Scientist: The target is a carrier domain-containing protein: MTGTANEAARTDRDLREEIELLVETATGRVVTVADLRAADGELDRAGVNSIGYINLMEVLEQRYDAVIDPEADPEHLYSVDSIVRFVRARLAEGGRA

The starting antibody Fv is: VH: QVQLQESGPGLVKPSETLSLTCTVSGFSDRIPDLHWVRQAPGKGLEWLGVIASDGNAYYNTPFTSRLTISVDTSKNQFSLKLSSVTAADTAVYYCARSDLFYFDHWGQGTLVTVSS VL: EIVLTQSPDFQSVTPKEKVTITCRASQSVSSFLHWYQQKPDQSPKLLIKHAKTLESGIPSRFSGSGSGTDFTLTINSLEAEDAATYYCQQFRNFPITFGQGTKLEIK

The two are predicted to dock like this:
Amino acid sequence: MTGTANEAARTDRDLREEIELLVETATGRVVTVADLRAADGELDRAGVNSIGYINLMEVLEQRYDAVIDPEADPEHLYSVDSIVRFVRARLAEGGRA
Amino acid sequence: QVQLQESGPGLVKPSETLSLTCTVSGFSDRIPDLHWVRQAPGKGLEWLGVIASDGNAYYNTPFTSRLTISVDTSKNQFSLKLSSVTAADTAVYYCARSDLFYFDHWGQGTLVTVSS
Amino acid sequence: EIVLTQSPDFQSVTPKEKVTITCRASQSVSSFLHWYQQKPDQSPKLLIKHAKTLESGIPSRFSGSGSGTDFTLTINSLEAEDAATYYCQQFRNFPITFGQGTKLEIK
């Protein structure tokens, strides 16, 4: 029926792995998936800087229609897990922004 | 407490290279992204570029051919070199630390005058 | 490049009055808009981060509002030491840009 509904029902592990790769790509591989996992998914600890964060926000908006607003919800800026929860919530809303 | 201090010559001749150093102290764990910002007399703030401690740098477009920002992590020193200067490069030059998206610490600034 | 346009360029103000300064972005910056105060012969000082969050140590008479393209800095009950130039700054995208500044003077 709906490819959007199936995508929204993907497991958290599948989405987590996708977000990890997006972080790696956004940093130009300065921060790798291995670095993220060694930092327990915490972006600052893994070494993500403002350059990487700007690129990541662009990708999240384009891919998931997920616009980050640090004033409204600062928790989604901390970790891979918080980004996964944010993106999943946006996909459940139908992704329209 | 984080402290930033700019140093360098206050007078540079036209066509020469403006060279400044920012010495940074008081970091807890790692050197953050460091930016250079300038302000011409009576004018507003102009962002020049940023460098992370790993040596990756981004320059504002008008300056990409003339500007080099570098870091020496063993000395906690950041450098700015601006080549082929003119009177339009006369300004107070600041180094500033960002906490990702905003500048939470600034140096005191140093005036550089370009004069023949 | 995201252009930030402040209004007014200059305002002469009386102590205890409410003062508002606006900053308009040429495209959305979400809440990645920050405000600085610069007194004569001093470095800029961060007042407000992420449009609305007051920096530690800044008096509560300062507040910020807005999101997207339209932002306001408000000084409720102006004090003499608030005479300064105020700048907005965005870092949603490179290059980092500042507004042209708003100078407040005390009558």
């Amino acid at each position: 029926m709906t490819g959007t509904a199936n995508e929204a029902a993907r497991t958290d592990r599948d989405l987590r792995e996708e977000i990890e790769l997006l972080v790696e790509t956004a940093t130009g591989r300065v921060v790798t998936v291995a670095d993220l996992r060694a930092a327990d998914g915490e972006l600052d600890r893994a070494g993500v800087n403002s350059i990487g964060y700007i690129n990541l926000m662009e990708v999240l908006e384009q891919r998931y229609d997920a616009v980050i607003d640090p004033e409204a919800d600062p928790e989604h800026l901390y970790s891979v897990d918080s980004i996964v929860r944010f993106v999943r919530a946006r996909l459940a809303e139908g992704g329209r922004a | 407490q984080v402290q930033l201090q700019e140093s360098g010559p206050g007078l540079v001749k036209p066509s020469e290279t403006l060279s400044l150093t920012c010495t940074v102290s008081g970091f807890s764990d790692r050197i953050p992204d460091l930016h250079w910002v300038r302000q011409a007399p009576g004018k507003g703030l102009e962002w020049l570029g940023v460098i992370a401690s790993d040596g990756n740098a981004y320059y504002n477009t008008p300056f990409t051919s003339r500007l080099t920002i570098s870091v020496d992590t063993s000395k906690n020193q950041f450098s700015l070199k601006l080549s082929s200067v003119t009177a339009a490069d006369t300004a107070v030059y600041y180094c500033a630390r960002s906490d990702l998206f905003y500048f939470d610490h600034w140096g005191q600034g140093t005036l550089v005058t370009v004069s023949s | 490049e995201i252009v930030l346009t402040q209004s007014p360029d200059f305002q002469s103000v009386t102590p205890k009055e409410k003062v508002t300064i606006t900053c308009r972005a040429s495209q959305s910056v979400s809440s990645f808009l920050h405000w600085y105060q610069q007194k004569p012969d001093q470095s800029p000082k961060l007042l407000i981060k992420h449009a609305k969050t007051l920096e530690s140590g800044i008096p509560s008479r300062f507040s910020g509002s807005g999101s997207g393209t339209d932002f306001t800095l408000t000084i409720n009950s102006l004090e003499a030491e608030d005479a300064a130039t105020y700048y907005c700054q965005q870092f949603r995208n490179f290059p980092i840009t500042f507004g042209q500044g708003t100078k407040l003077e005390i009558k």

Colleague: All structures and binding effects here are computed predictions rather than measurements.

Scientist: Numbering each chain sequentially, the first round is light K52S+F94Y. Light K52 rests against target E71, and light F94 against target I51. Does the variant bind less well than the start?

Colleague: Yes, far less well by prediction, so the start remains our template, the design we build on. No reliable pose emerges, and neither substitution can be blamed individually.

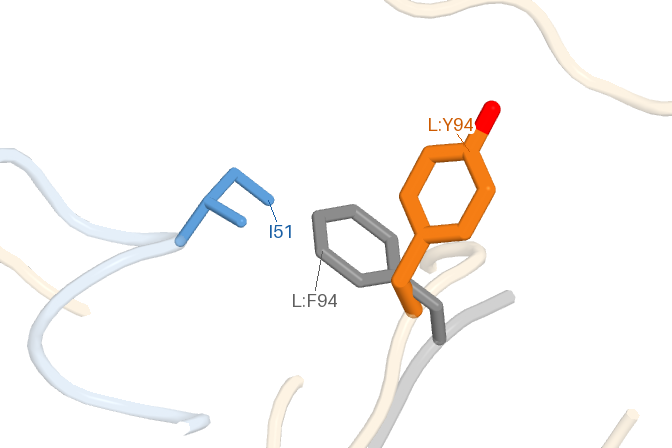
Light F94Y beside target I51, with the old side chain gray, the new one orange and the target blue. The close-ups each come from a single predicted structure, whose polar contacts are dashed; only those that persist from model to model count as bonds in the text.

Scientist: Light S30 hydrogen-bonds to the backbone of target I68. What happens to affinity with light S30R?

Colleague: Predicted affinity falls steeply. The variant cannot be placed with confidence, though arginine may simply be too long for a position so near the target's backbone.

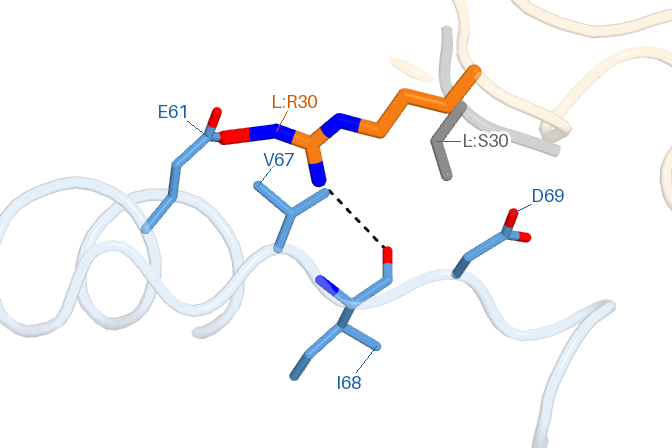
Light S30R with target E61, V67, I68 and D69.

Scientist: Does light S30D, replacing that same serine, compromise recognition?

Colleague: Yes, predicted recognition suffers, and the template stands. The pose is again uncertain. Aspartate lacks serine's hydroxyl donor and might be repelled by target D69.

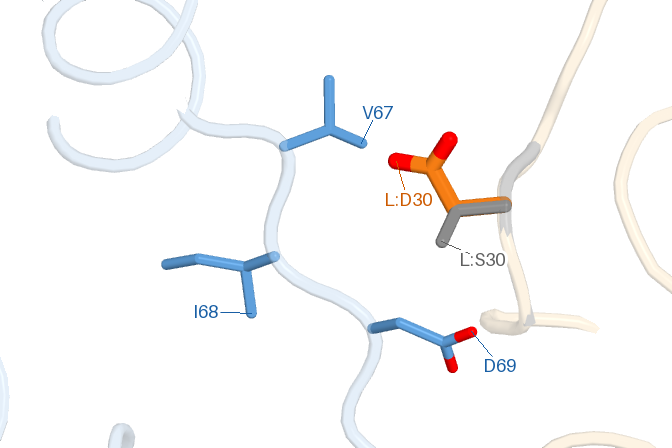
Light S30D, overlaid on the template's pose, near target V67, I68 and D69.

Scientist: If the template acquires light S30T instead, which way would binding move?

Colleague: Upward, the prediction says, and this becomes the template. Threonine keeps the bond to target I68 and adds packing against target D69, plausibly because it offers a methyl group alongside the hydroxyl. Elsewhere, heavy D54 gains a hydrogen bond to target N49, while heavy Y58 leaves target I51.

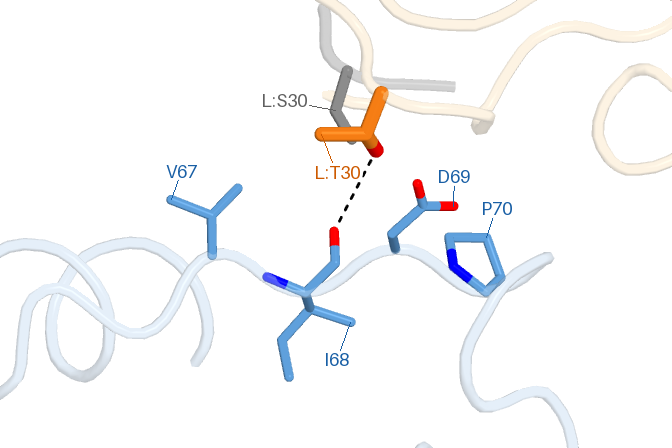
Light S30T with target V67, I68, D69 and P70.

Scientist: Heavy S53 grazes target G47 and N49, and heavy L100 lies against target N49 and Y53. Will the target be bound less tightly after heavy S53N+L100F?

Colleague: No, about equally tightly in the model, so the template stays. The asparagine finds no lasting partner, the phenylalanine meets target D44 instead, and heavy V50 picks up target I51. The gains and losses may cancel.

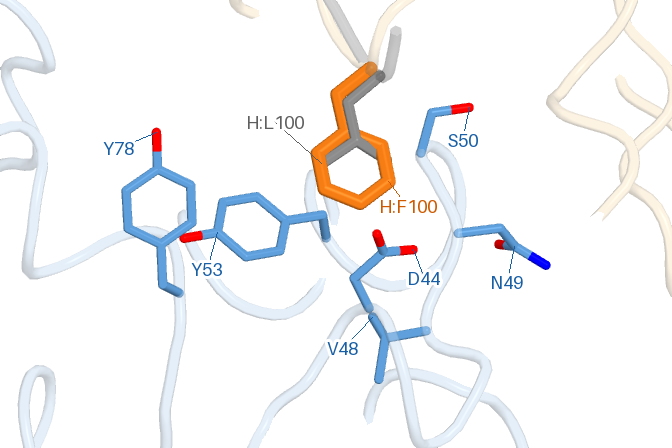
Heavy L100F with target D44, N49, Y53 and Y78.

Scientist: Light S31 hydrogen-bonds to target D69 and the E71 backbone, and touches P70 and E71. Light F91 sits against target S50 and I54. Does light S31D+F91V bind less well than the template?

Colleague: Yes, it is predicted to bind far less well, with no dependable pose. Aspartate among acidic target residues could be repelled, and valine may leave a gap where the ring was, but their effects cannot be separated.

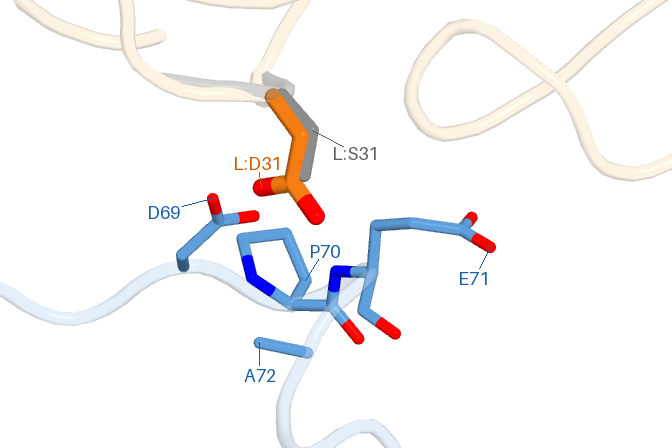
Light S31D, overlaid on the template's pose, near target D69, P70, E71 and A72.

Scientist: What happens to affinity with light T30N+S31N, replacing the hydroxyl residues along target I68 to E71?

Colleague: Computed affinity falls. Light N30 retains the backbone bond to target I68, but light N31 bonds to the backbone of target P70 and A72 instead of D69 and E71. Despite gains elsewhere, light F32 and H50 both lose target P70, suggesting that the longer amides shift the fit.

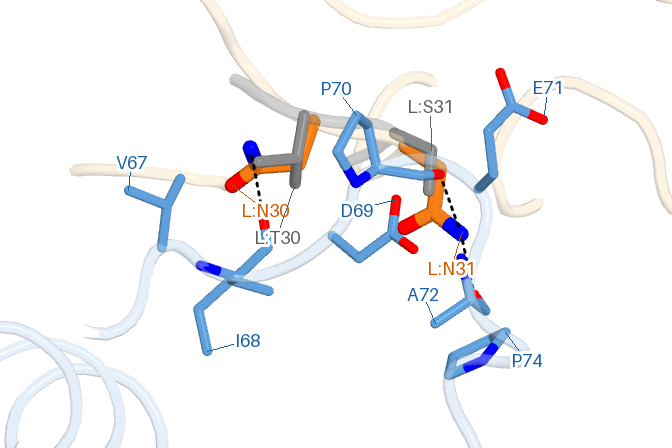
Light T30N+S31N along target V67 to A72, with P74.

Scientist: Heavy P32 has no stable contact, while heavy L100 touches target N49 and Y53. Does heavy P32L+L100I compromise recognition?

Colleague: No, predicted recognition improves, and both substitutions enter the template. Heavy L32 reaches target G47, heavy I100 keeps the old partners and adds target S50, and heavy D33 also settles against that serine. The pair probably fills this surface more closely.

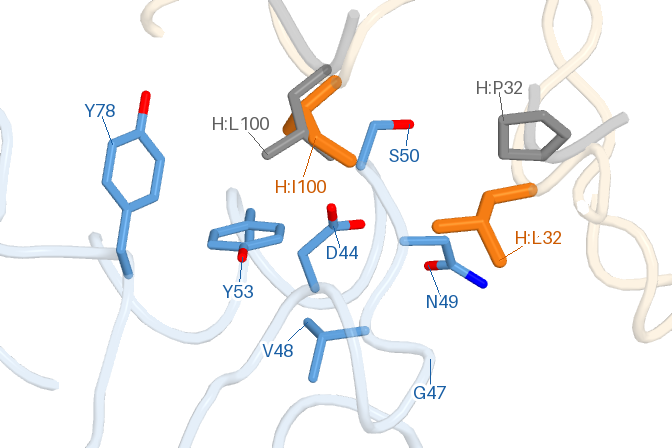
Heavy P32L+L100I with target G47, N49, S50 and Y53.

Scientist: Heavy I100 now covers target N49, S50 and Y53, and heavy F101 covers target Y53, M57 and L77. Which way would binding move with heavy I100M+F101D?

Colleague: Sharply downward, by prediction. Methionine touches target Y53 and Y78, but aspartate only brushes Y78. Trading a ring for a negative charge beside a hydrophobic patch is a plausible cost, although methionine may contribute.

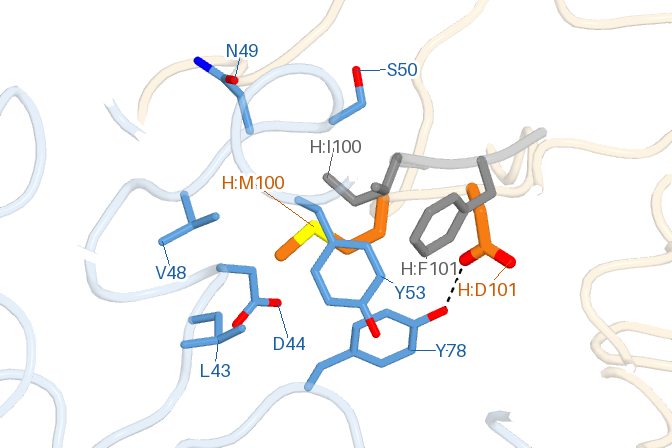
Heavy I100M+F101D with target N49, S50, Y53 and Y78.

Scientist: Light F94 spans target I51 and I54. Will the target be bound less tightly after heavy I100D + light F94L, which replaces both that ring and the same isoleucine?

Colleague: Yes, less tightly in the model. Leucine keeps both partners, but aspartate makes no lasting contact, and heavy D33 loses its packing and backbone bond with target S50. New contacts from heavy D54 and Y58 apparently do not compensate.

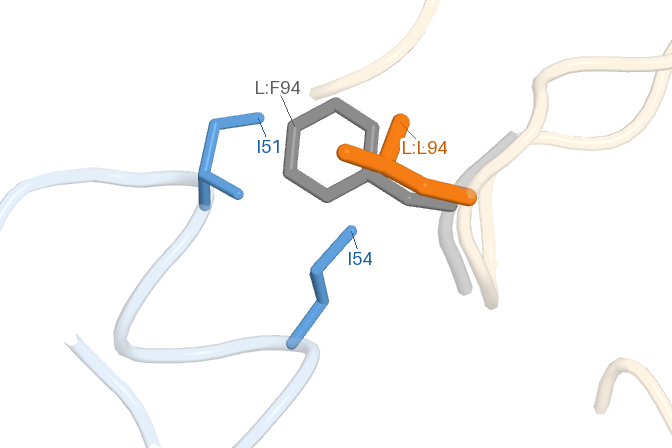
Light F94L with target I51 and I54, the template overlaid on the new pose.

Scientist: Does light F94I alone, removing the ring from target I51 and I54, bind less well than the template?

Colleague: Yes, weaker binding is predicted. Isoleucine holds target I51 but loses I54, and contacts around target N49 and S50 rearrange. Phenylalanine's broad ring probably covers this hydrophobic stretch of helix better.

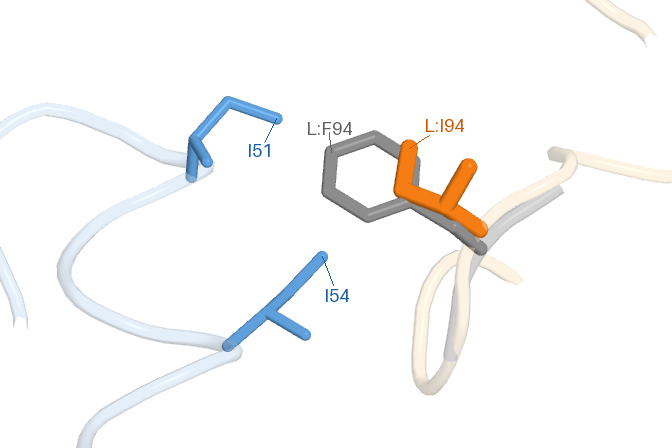
Light F94I with target I51 and I54.

Scientist: Light F32 nestles among target M57, I68, P70 and L77, and heavy I100 still meets target N49, S50 and Y53. What happens to affinity with heavy I100D + light F32Y?

Colleague: Predicted affinity drops a long way. Aspartate again lacks a steady partner, tyrosine keeps only target M57 and P70, and light S31 loses its backbone bond to target E71. The added hydroxyl may suit this nonpolar patch poorly, but its effect is not isolated.

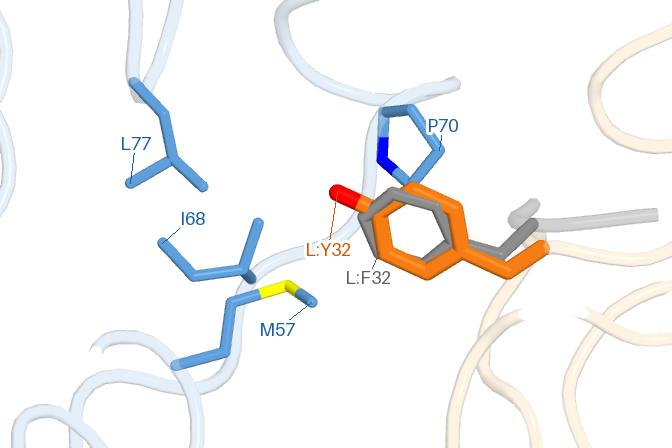
Light F32Y with target M57, I68, P70 and L77.

Scientist: Does light F32M, alone in that same patch, compromise recognition?

Colleague: Yes, modelled recognition is poorer, so the template is unchanged. Methionine retains only target M57. Light T30 and S31 lose their bonds to the target backbone, and light H50 loses target P70, so phenylalanine seems to help seat its neighbours.

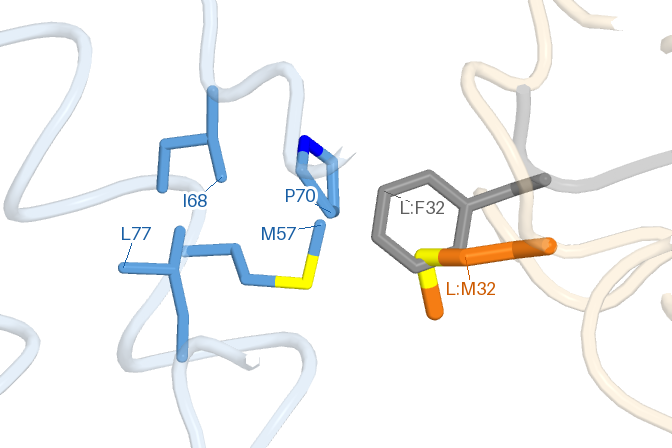
Light F32M with target M57, I68, P70 and L77.

Scientist: Heavy D99 has no regular partner on the target, and heavy F101 lies on target Y53, M57 and L77. If the template acquires heavy D99K+F101Q, where would binding go?

Colleague: It is expected to rise, and this becomes the template. Lysine forms a salt bridge with target D44, while glutamine lies against target Y53 and Y78. Heavy L32 adds target D44 and N49, and heavy I100 trades target S50 for Y78. Charge complementarity is a likely contributor, though neither substitution is tested alone. Evidently heavy 101 need not be aromatic in this setting.

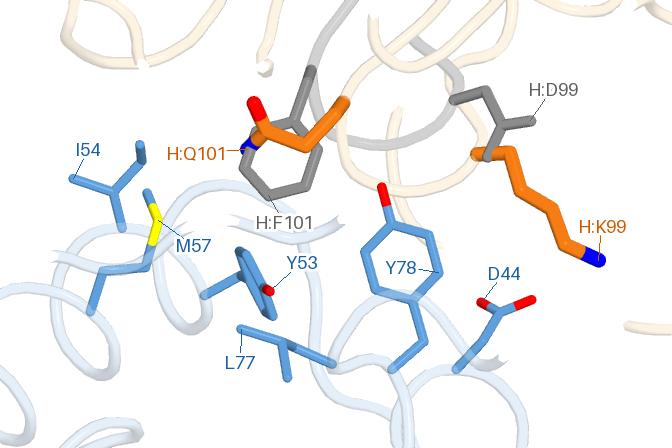
Heavy D99K+F101Q with target D44, Y53, M57, L77 and Y78.

Scientist: Heavy L32 touches target D44, G47 and N49. Light T30 bonds to the target I68 backbone and rests on I68 and D69. Will the target be bound less tightly after heavy L32P + light T30S?

Colleague: Yes, far less tightly by prediction. Proline has no stable contact, and serine keeps only the hydrogen bond. Heavy R30 gains a salt bridge and a backbone bond with target D44, but the lost packing appears to outweigh them.

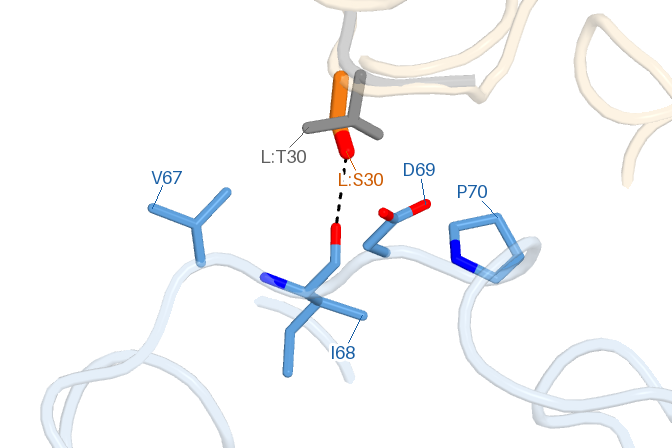
Light T30S with target V67, I68, D69 and P70.

Scientist: Which design ranks highest overall?

Colleague: The template carrying light S30T and heavy P32L+D99K+L100I+F101Q. It has a confidently modelled interface and is predicted to bind far better than the start: VH: QVQLQESGPGLVKPSETLSLTCTVSGFSDRILDLHWVRQAPGKGLEWLGVIASDGNAYYNTPFTSRLTISVDTSKNQFSLKLSSVTAADTAVYYCARSKIQYFDHWGQGTLVTVSS VL: EIVLTQSPDFQSVTPKEKVTITCRASQSVTSFLHWYQQKPDQSPKLLIKHAKTLESGIPSRFSGSGSGTDFTLTINSLEAEDAATYYCQQFRNFPITFGQGTKLEIK

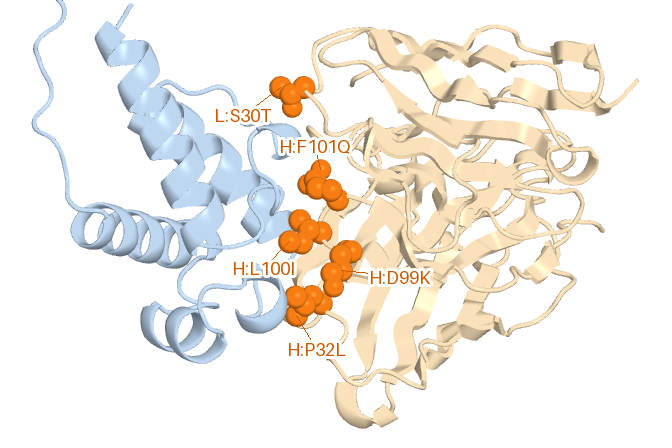
The whole final complex, with the target pale blue, the binder pale orange and side chains that differ from the start as orange spheres.

Scientist: So what does this target want from a binder?

Colleague: Along target I68 to E71, the predictions favor small hydroxyl residues, threonine at light 30 and serine at light 31. They favor phenylalanine at light 32 against target M57, I68 and P70, and at light 94 across target I51 and I54, with light F91 alongside. Light H50 on target P70, H76 and Y78, light R92 paired with target E61, and heavy D33 and D54 bonding to target S50 and N49 also support the modelled interface, although they are never varied.

On the heavy chain, the preferred combination is leucine at 32 over the target's G47 loop, a positive charge at 99 facing target D44, and isoleucine at 100 with neutral glutamine at 101 against target Y53 and Y78. Those preferences come from paired substitutions.

The predictions argue against arginine or aspartate at light 30, methionine at light 32 and isoleucine at light 94. With less certainty about individual blame, they also disfavor asparagines at light 30 and 31, tyrosine at light 32 or 94, valine at light 91, and aspartate at light 31, heavy 100 or heavy 101.